# Minibinder variants against an SCP2 domain-containing protein

The target is an SCP2 domain-containing protein from Cyanobacteriota.

Target sequence: MDQDEIKRLGASLRQIDPGILSPAKEGITKVWYQGGEPYFDVVVELRHGKIEWFQFTLRGKSISWKPGFLGLQTGKTNELQTDDLTFHPASKLIEHNNQKDHKFIELAGAILQTRADEPIFKQILTLFDAA

Starting binder sequence: MSEEVRREYERLKRRVLRSYRLRIRLAEERGEPLPEEVREIFRRVARLVGMAVPQSLEAIEKLEEEVREIFARYGKEDLYEKFREQ

The two are predicted to dock like this:
């Protein structure tokens, strides 16, 4: 994937208005960016300002993390396999890869780096450095 | 979620489905495949609407504005106006 496409994908990420999400409970905040193409999302859950979980999905591939994981986990979604229109939020059947998809990790990191001026993406990128 | 908010949210979901099915039917009547841009718009709209959990009529209005933005990013604001009429 070339640098122009990486910049385009990063620039396409737009935060979904928090006012349409579930209210935060017990210090949990949900942040959702939707990208400029189907099945491109970044979802983050924070507790007391710390990431409790995040997921990056693009073109049927996923990266996820939570405390206790051995670095970033990669997987696949089933979203590209159907023409169906469904309202289920991220009811993605994520199959974790037997081996980490390091090329996808590098790609996702490059995309997020184009938005590193935003604190949430900078925070996510620290998890990429430790991987 | 109040009953009024739930009713409006369900109405929005039904509109998304009716509008998508209409676009499919119109394409079939012309003997043409559904344009990929149209398919992409409705997939993104359905995901957006399904992930939302609006708690007020104000949140419904914000959700509808987010839906309009998806159409606008594809340069399809004319299609959005037809969608609103469904």
């Amino acid at each position: 994937m070339d640098q122009d496409e990486i910049k385009r994908l990063g620039a396409s990420l737009r935060q979904i208005d928090p006012g349409i999400l579930s209210p935060a409970k017990e210090g949990i905040t949900k942040v959702w960016y939707q990208g400029g193409e189907p099945y491109f999302d970044v979802v983050v859950e924070l507790r007391h300002g710390k990431i409790e979980w995040f997921q990056f999905t693009l073109r049927g591939k996923s990266i996820s993390w939570k405390p206790g994981f051995l670095g970033l986990q990669t997987g696949k979604t089933n979203e590209l396999q159907t023409d169906d229109l469904t309202f289920h939020p991220a009811s993605k059947l994520i199959e974790h890869n037997n081996q980490k998809d390091h090329k996808f990790i590098e790609l996702a990191g490059a995309i997020l780096q184009t938005r590193a001026d935003e604190p949430i993406f900078k925070q996510i990128l620290t998890l990429f450095d430790a991987a | 979620m109040s009953e009024e908010v739930r009713r409006e949210y369900e109405r929005l979901k039904r509109r998304v489905l009716r509008s998508y099915r209409l676009r499919i039917r119109l394409a079939e009547e012309r003997g043409e495949p559904l344009p990929e841009e149209v398919r992409e718009i409705f997939r993104r709209v359905a995901r957006l609407v399904g992930m939302a959990v609006p708690q007020s009529l104000e949140a419904i209005e914000k959700l509808e504005e987010e839906v309009r933005e998806i159409f606008a990013r594809y340069g399809k604001e004319d299609l959005y106006e037809k969608f609103r009429e469904q």

All structures and binding changes are computed predictions, not measurements.

## Step 1: F42Y/M51V/E66K

In the starting binder's helix 2, F42 rests on target L85, and M51 on target W32 and P89. In helix 3, E66 forms a salt bridge with target R14. The predicted outcome of F42Y/M51V/E66K is a large loss of binding, and the starting design remains the current lead. The variant cannot be placed reliably. Charge reversal beside target R14 is a plausible cause, but no swap is isolated here.

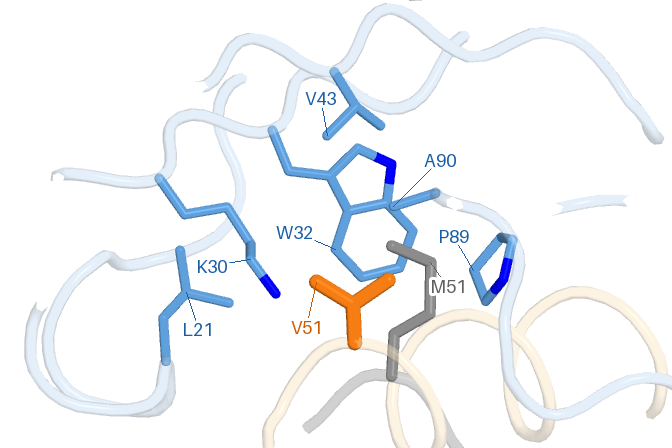
M51V near target W32 and P89, with the old side chain gray, the new one orange and target residues blue. Only one of the repeated predictions is pictured each time, with dashes for its possible hydrogen bonds; the text counts only contacts that most of the models share.

## Step 2: K62R

Binder K62, in helix 3, only grazes target D17, G19 and I20. Predicted binding after K62R is essentially unchanged, and the swap is not kept. Arginine makes the same marginal contacts, which probably explains the tie.

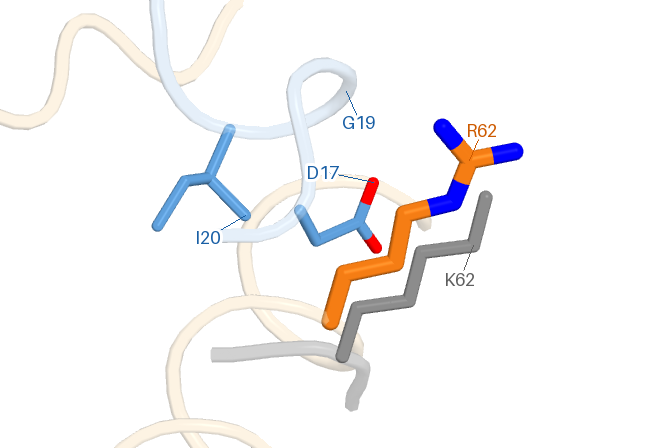
K62R beside target D17, G19 and I20.

## Step 3: A52L/A59G/E66D

Binder loop residue A52 lies against target I20. In helix 3, A59 brushes target G19 and I20, and E66 pairs with target R14. For A52L/A59G/E66D, the computed verdict is strongly unfavorable, and the swaps are dropped. No dependable complex emerges. Crowding by leucine, helix destabilization by glycine or aspartate's shorter reach could each contribute.

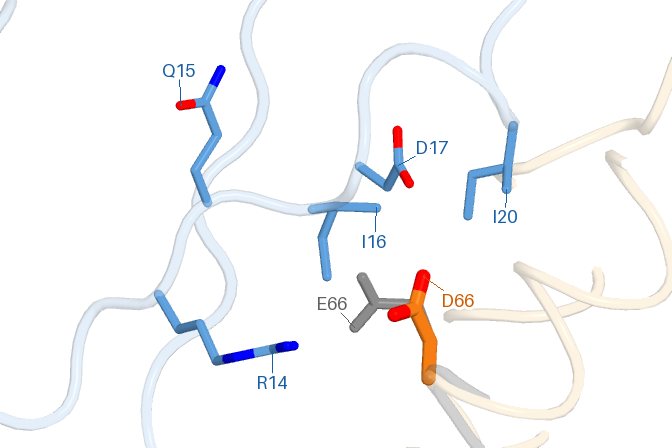
E66D near target R14 and D17, with the variant laid onto the earlier design's pose.

## Step 4: K13R/M51F/K62R

Binder K13, in helix 1, contacts target F87, while M51 meets target W32 and P89, and K62 skims target D17. With K13R/M51F/K62R, modelled binding holds steady, so the current lead stands. F51 additionally reaches target L21, and R62 forms a salt bridge with target D17. Looser helix 1 packing against target L85 and F87 may offset these additions.

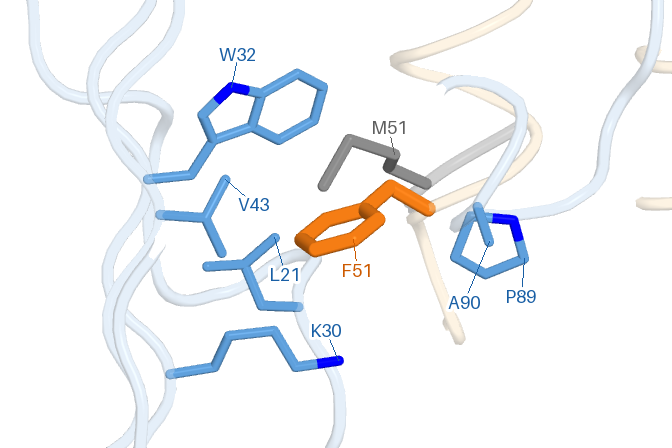
M51F among target L21, W32 and P89.

## Step 5: L48D

Binder L48, in helix 2, nestles against target I16 and W32. The L48D form is predicted to grip the target less tightly and is set aside. Its placement is uncertain, but burying a carboxylate against these nonpolar side chains would probably be costly.

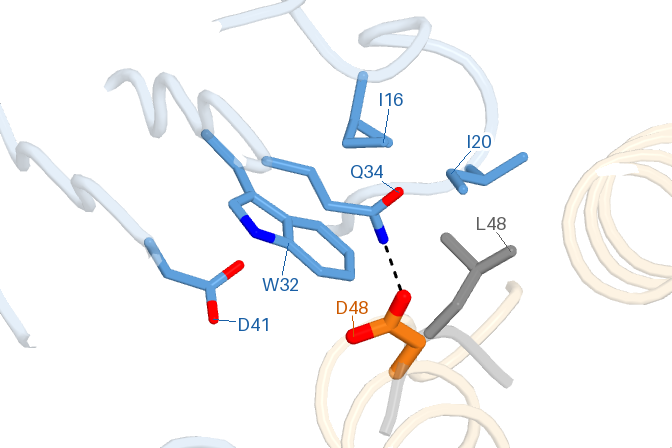
L48D near target I16, I20 and W32.

## Step 6: G50F

Binder G50, in helix 2, makes glancing contact with target F87 and P89. Introduced into the current lead, G50F produces a predicted loss of binding and is not retained. The model finds no convincing arrangement, perhaps because a phenyl ring does not fit where glycine lets the target loop approach.

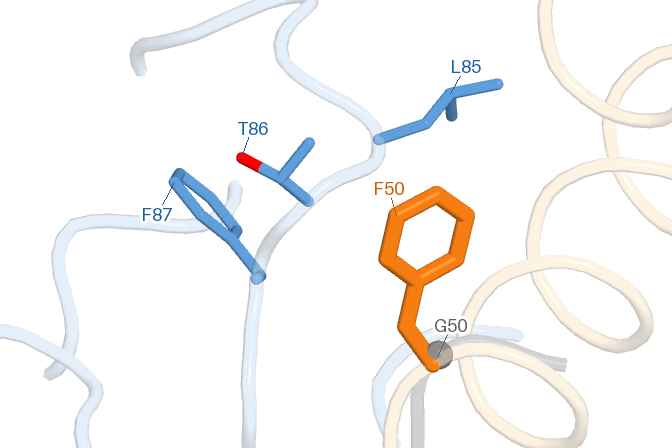
G50F beside target L85, T86 and F87.

## Step 7: R43K

Binder R43, in helix 2, lies against target Y39 and hydrogen-bonds to it and to the backbone of target T82. The predicted outcome of R43K is a large gain in binding, and this variant becomes the current lead. K43 rests on target P38 and Y39 without those hydrogen bonds. The slimmer lysine may fit this loop better, although the contacts do not explain the size of the gain.

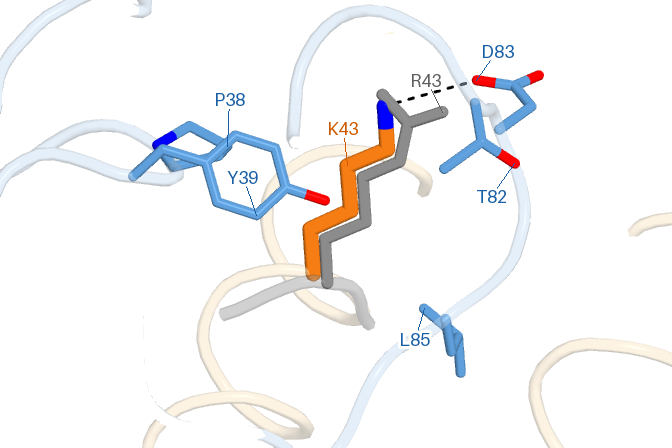
R43K near target P38, Y39 and T82.

## Step 8: E66K

Binder E66 pairs with target R14 and hydrogen-bonds to the backbone of target D17, close to that residue's negative charge. Computed binding after E66K is sharply reduced, and the swap is discarded. K66 makes neither bond, and binder V49, V53 and L63 lose contacts, although others appear elsewhere. Pairing with target R14 apparently matters more than relieving repulsion from D17.

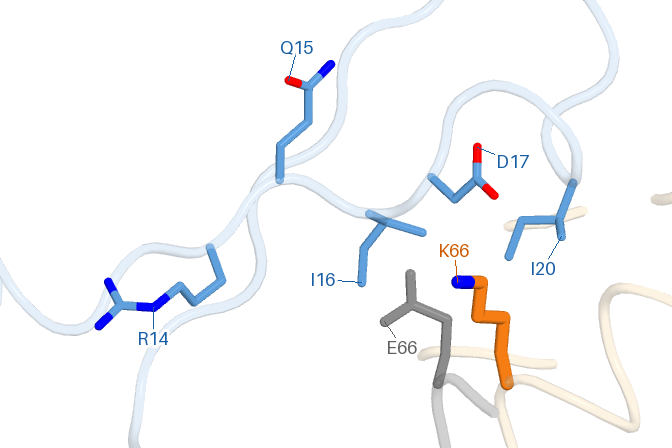
E66K near target R14, D17 and I20.

## Step 9: K62R

In the current lead, which carries R43K, binder K62 still scarcely reaches target D17, G19 and I20. Here the predicted verdict on K62R is favorable, and the swap is carried forward. R62 forms a salt bridge with target D17, and binder R47 gains contact with target Y39. The bridge may help, but the ties in steps 2 and 4 suggest that its formation and net benefit depend on the surrounding sequence.

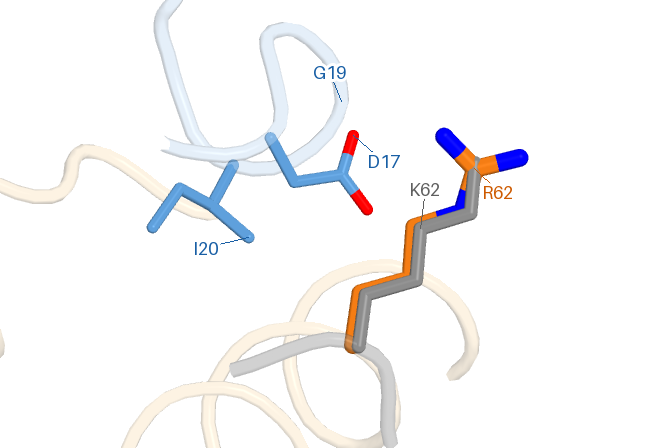
K62R with target D17, G19 and I20.

## Step 10: Y20R/K43R/R73F

Binder Y20, in helix 1, covers target L85, and K43 contacts target P38 and Y39. R73, in helix 3, sits near the like-charged target R14. With Y20R/K43R/R73F, predicted binding weakens greatly, and the current lead stands. F73 leans on target R14, but R20 has no stable partner, R43 keeps only target P38, and helix 1 releases target F87. Both the lost hydrophobic packing and the reversal of step 7 may contribute.

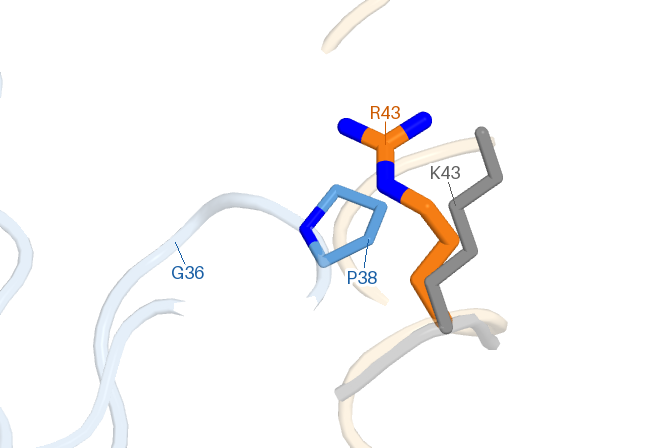
K43R near target G36 and P38, with the old binder laid onto the new pose.

## Step 11: E40L

Binder E40, in helix 2, rests against target P38. The E40L form is expected to grip the target far less tightly and is rejected. Leucine touches the same proline, so the contacts do not explain the loss.

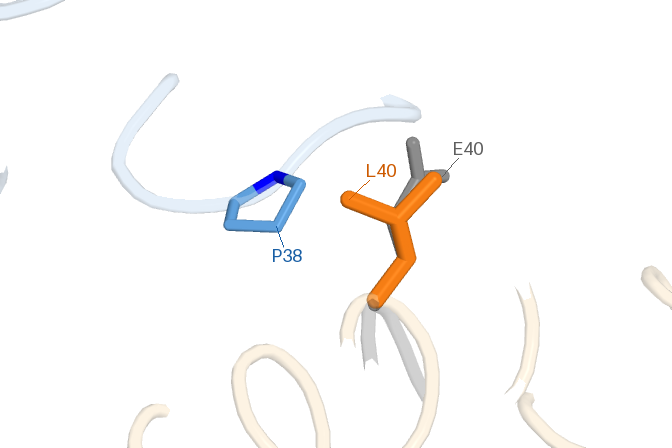
E40L beside target P38.

## Step 12: F42Y/A59D/R73E

In the current lead, F42 only brushes target L85, A59 grazes target G19 and I20, and R73 remains near target R14. Introducing F42Y/A59D/R73E produces a predicted gain in binding, and all three swaps are kept. Y42 settles against target L85, D59 stays peripheral, and E73 forms a salt bridge with target R14. Binder R44 also gains contacts with target Q34. Turning repulsion into attraction at position 73 is a plausible contributor, but no variant isolates it.

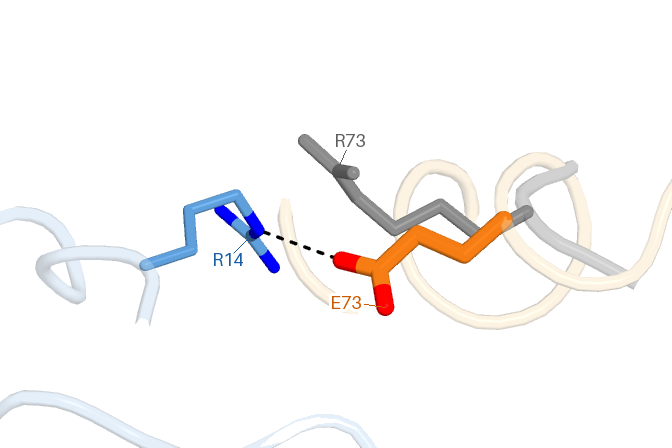
R73E beside target R14.

## Step 13: V16F

Binder V16, in helix 1, contacts target F87. The modelled outcome of V16F is no real change in binding, so valine stays. F16 reaches target L85 as well, but binder L17 and Y42 lose their hold on it. The larger ring seems merely to redistribute the packing.

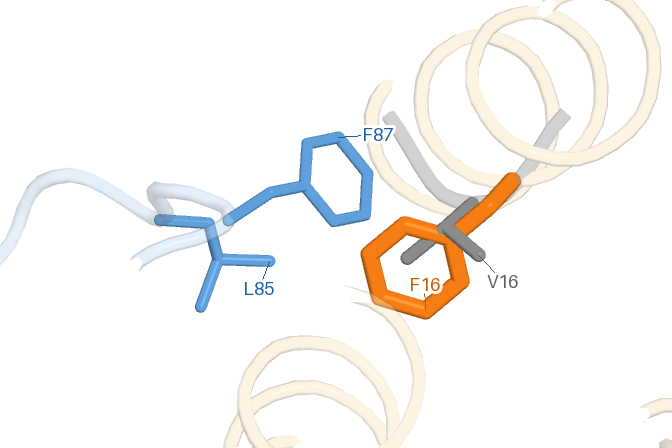
V16F beside target L85 and F87.

## Step 14: L17M/R44Q/L48W

Binder L17, in helix 1, touches target L85 and F87. In helix 2, R44 hydrogen-bonds to target Q34 and G35, and L48 meets target I16 and W32. Predicted binding after L17M/R44Q/L48W is greatly reduced, and none of the swaps is kept. Without a trustworthy complex, the loss of arginine's reach and crowding by tryptophan remain only candidate explanations.

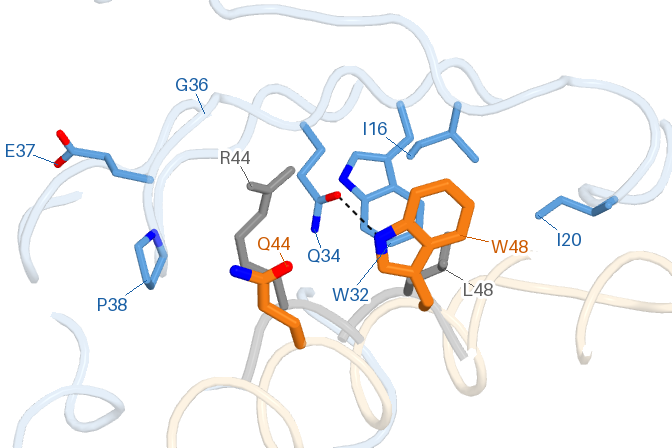
R44Q/L48W near target I16, W32, Q34 and P38.

## Step 15: E66H

Binder E66 bridges to target R14 and lies against target I16 and D17. The computed verdict on E66H is strongly unfavorable, so glutamate stays. Histidine preserves that packing and the hydrogen bond to the backbone of target D17, but loses the salt bridge. Binder R44 and E69 also shed contacts. Together with step 8, this points to a need for negative charge here.

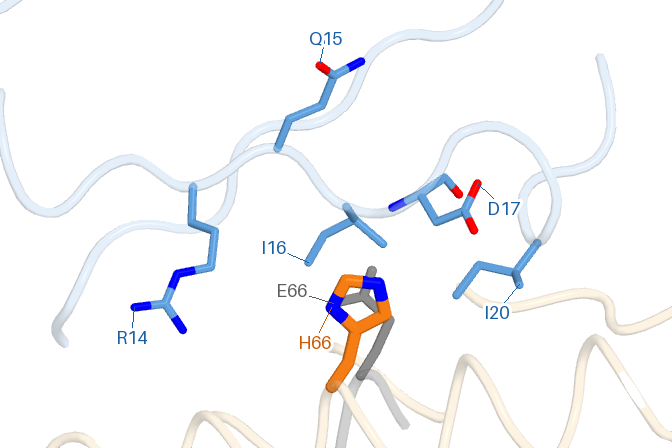
E66H near target R14, I16 and D17.

## Step 16: L17F/R44V/E73N

Binder L17 contacts target L85 and F87, R44 runs along target Q34 through P38, and E73 pairs with target R14. With L17F/R44V/E73N, modelled binding weakens severely, and the current lead is unchanged. The binder's position is unresolved. Valine cannot supply side-chain hydrogen bonds, asparagine lacks charge and phenylalanine adds bulk, so any of them might be responsible.

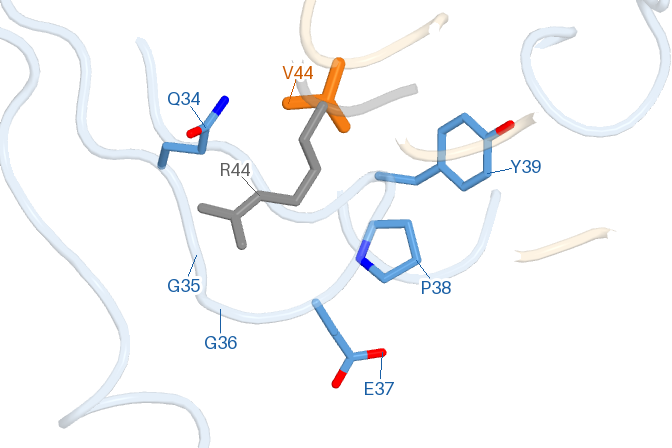
R44V along target Q34 through Y39.

## Step 17: E40D

Binder E40 sits against target P38. The E40D form is predicted to grip the target about as tightly and is not adopted. Aspartate keeps the proline contact. Set beside E40L, this suggests that charge or polarity matters more here than length.

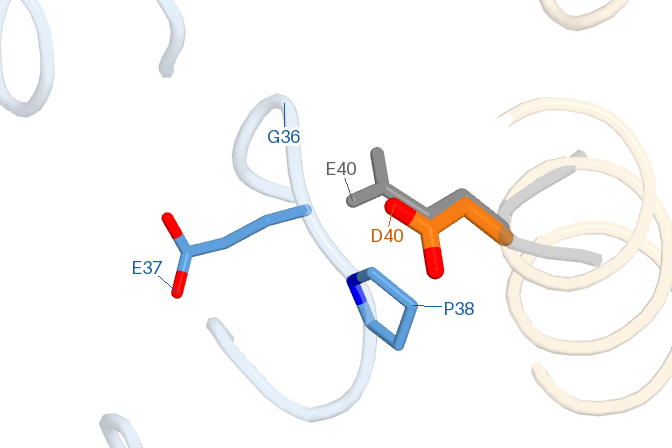
E40D near target G36, E37 and P38.

## Final design: F42Y/R43K/A59D/K62R/R73E

The best design is the one from step 12. Its interface is modelled with confidence, and its predicted binding is far better than that of the start.

Final sequence: MSEEVRREYERLKRRVLRSYRLRIRLAEERGEPLPEEVREIYKRVARLVGMAVPQSLEDIERLEEEVREIFAEYGKEDLYEKFREQ

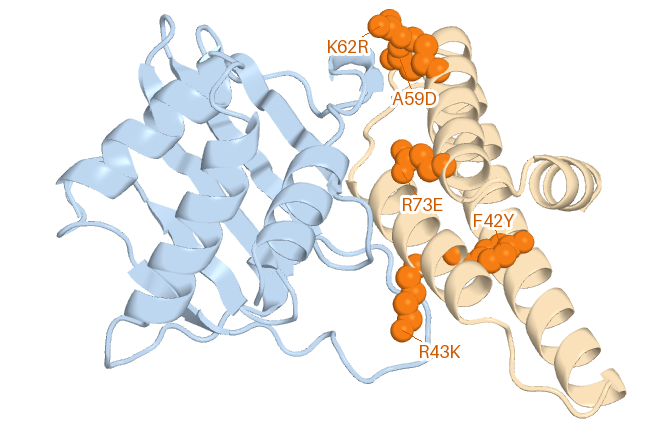
The final complex, with the target pale blue, the binder pale orange and side chains that differ from the start as orange spheres.

The predictions favor nonpolar packing around target L85 and F87, supplied by binder K13, V16, L17, Y20, Y42, A46 and V49. Binder L48, M51, A52 and L63 cover a second hydrophobic patch around target I16, I20 and W32. Larger aromatic residues at binder positions 16 and 51 bring no evident benefit in the variants tried.

Among polar positions, the predictions favor glutamate at binder position 66, and probably 73, facing target R14, with arginine at 62 facing target D17. Along helix 2, they favor an acidic residue at 40 and lysine over arginine at 43. Binder R44 hydrogen-bonds to target Q34 and G35, and R47 pairs with target D41 and E79, although neither is tested alone. The clearest swaps to avoid are those that remove the negative charge at 66, place a carboxylate at 48, add a bulky ring at 50 or make position 40 hydrophobic.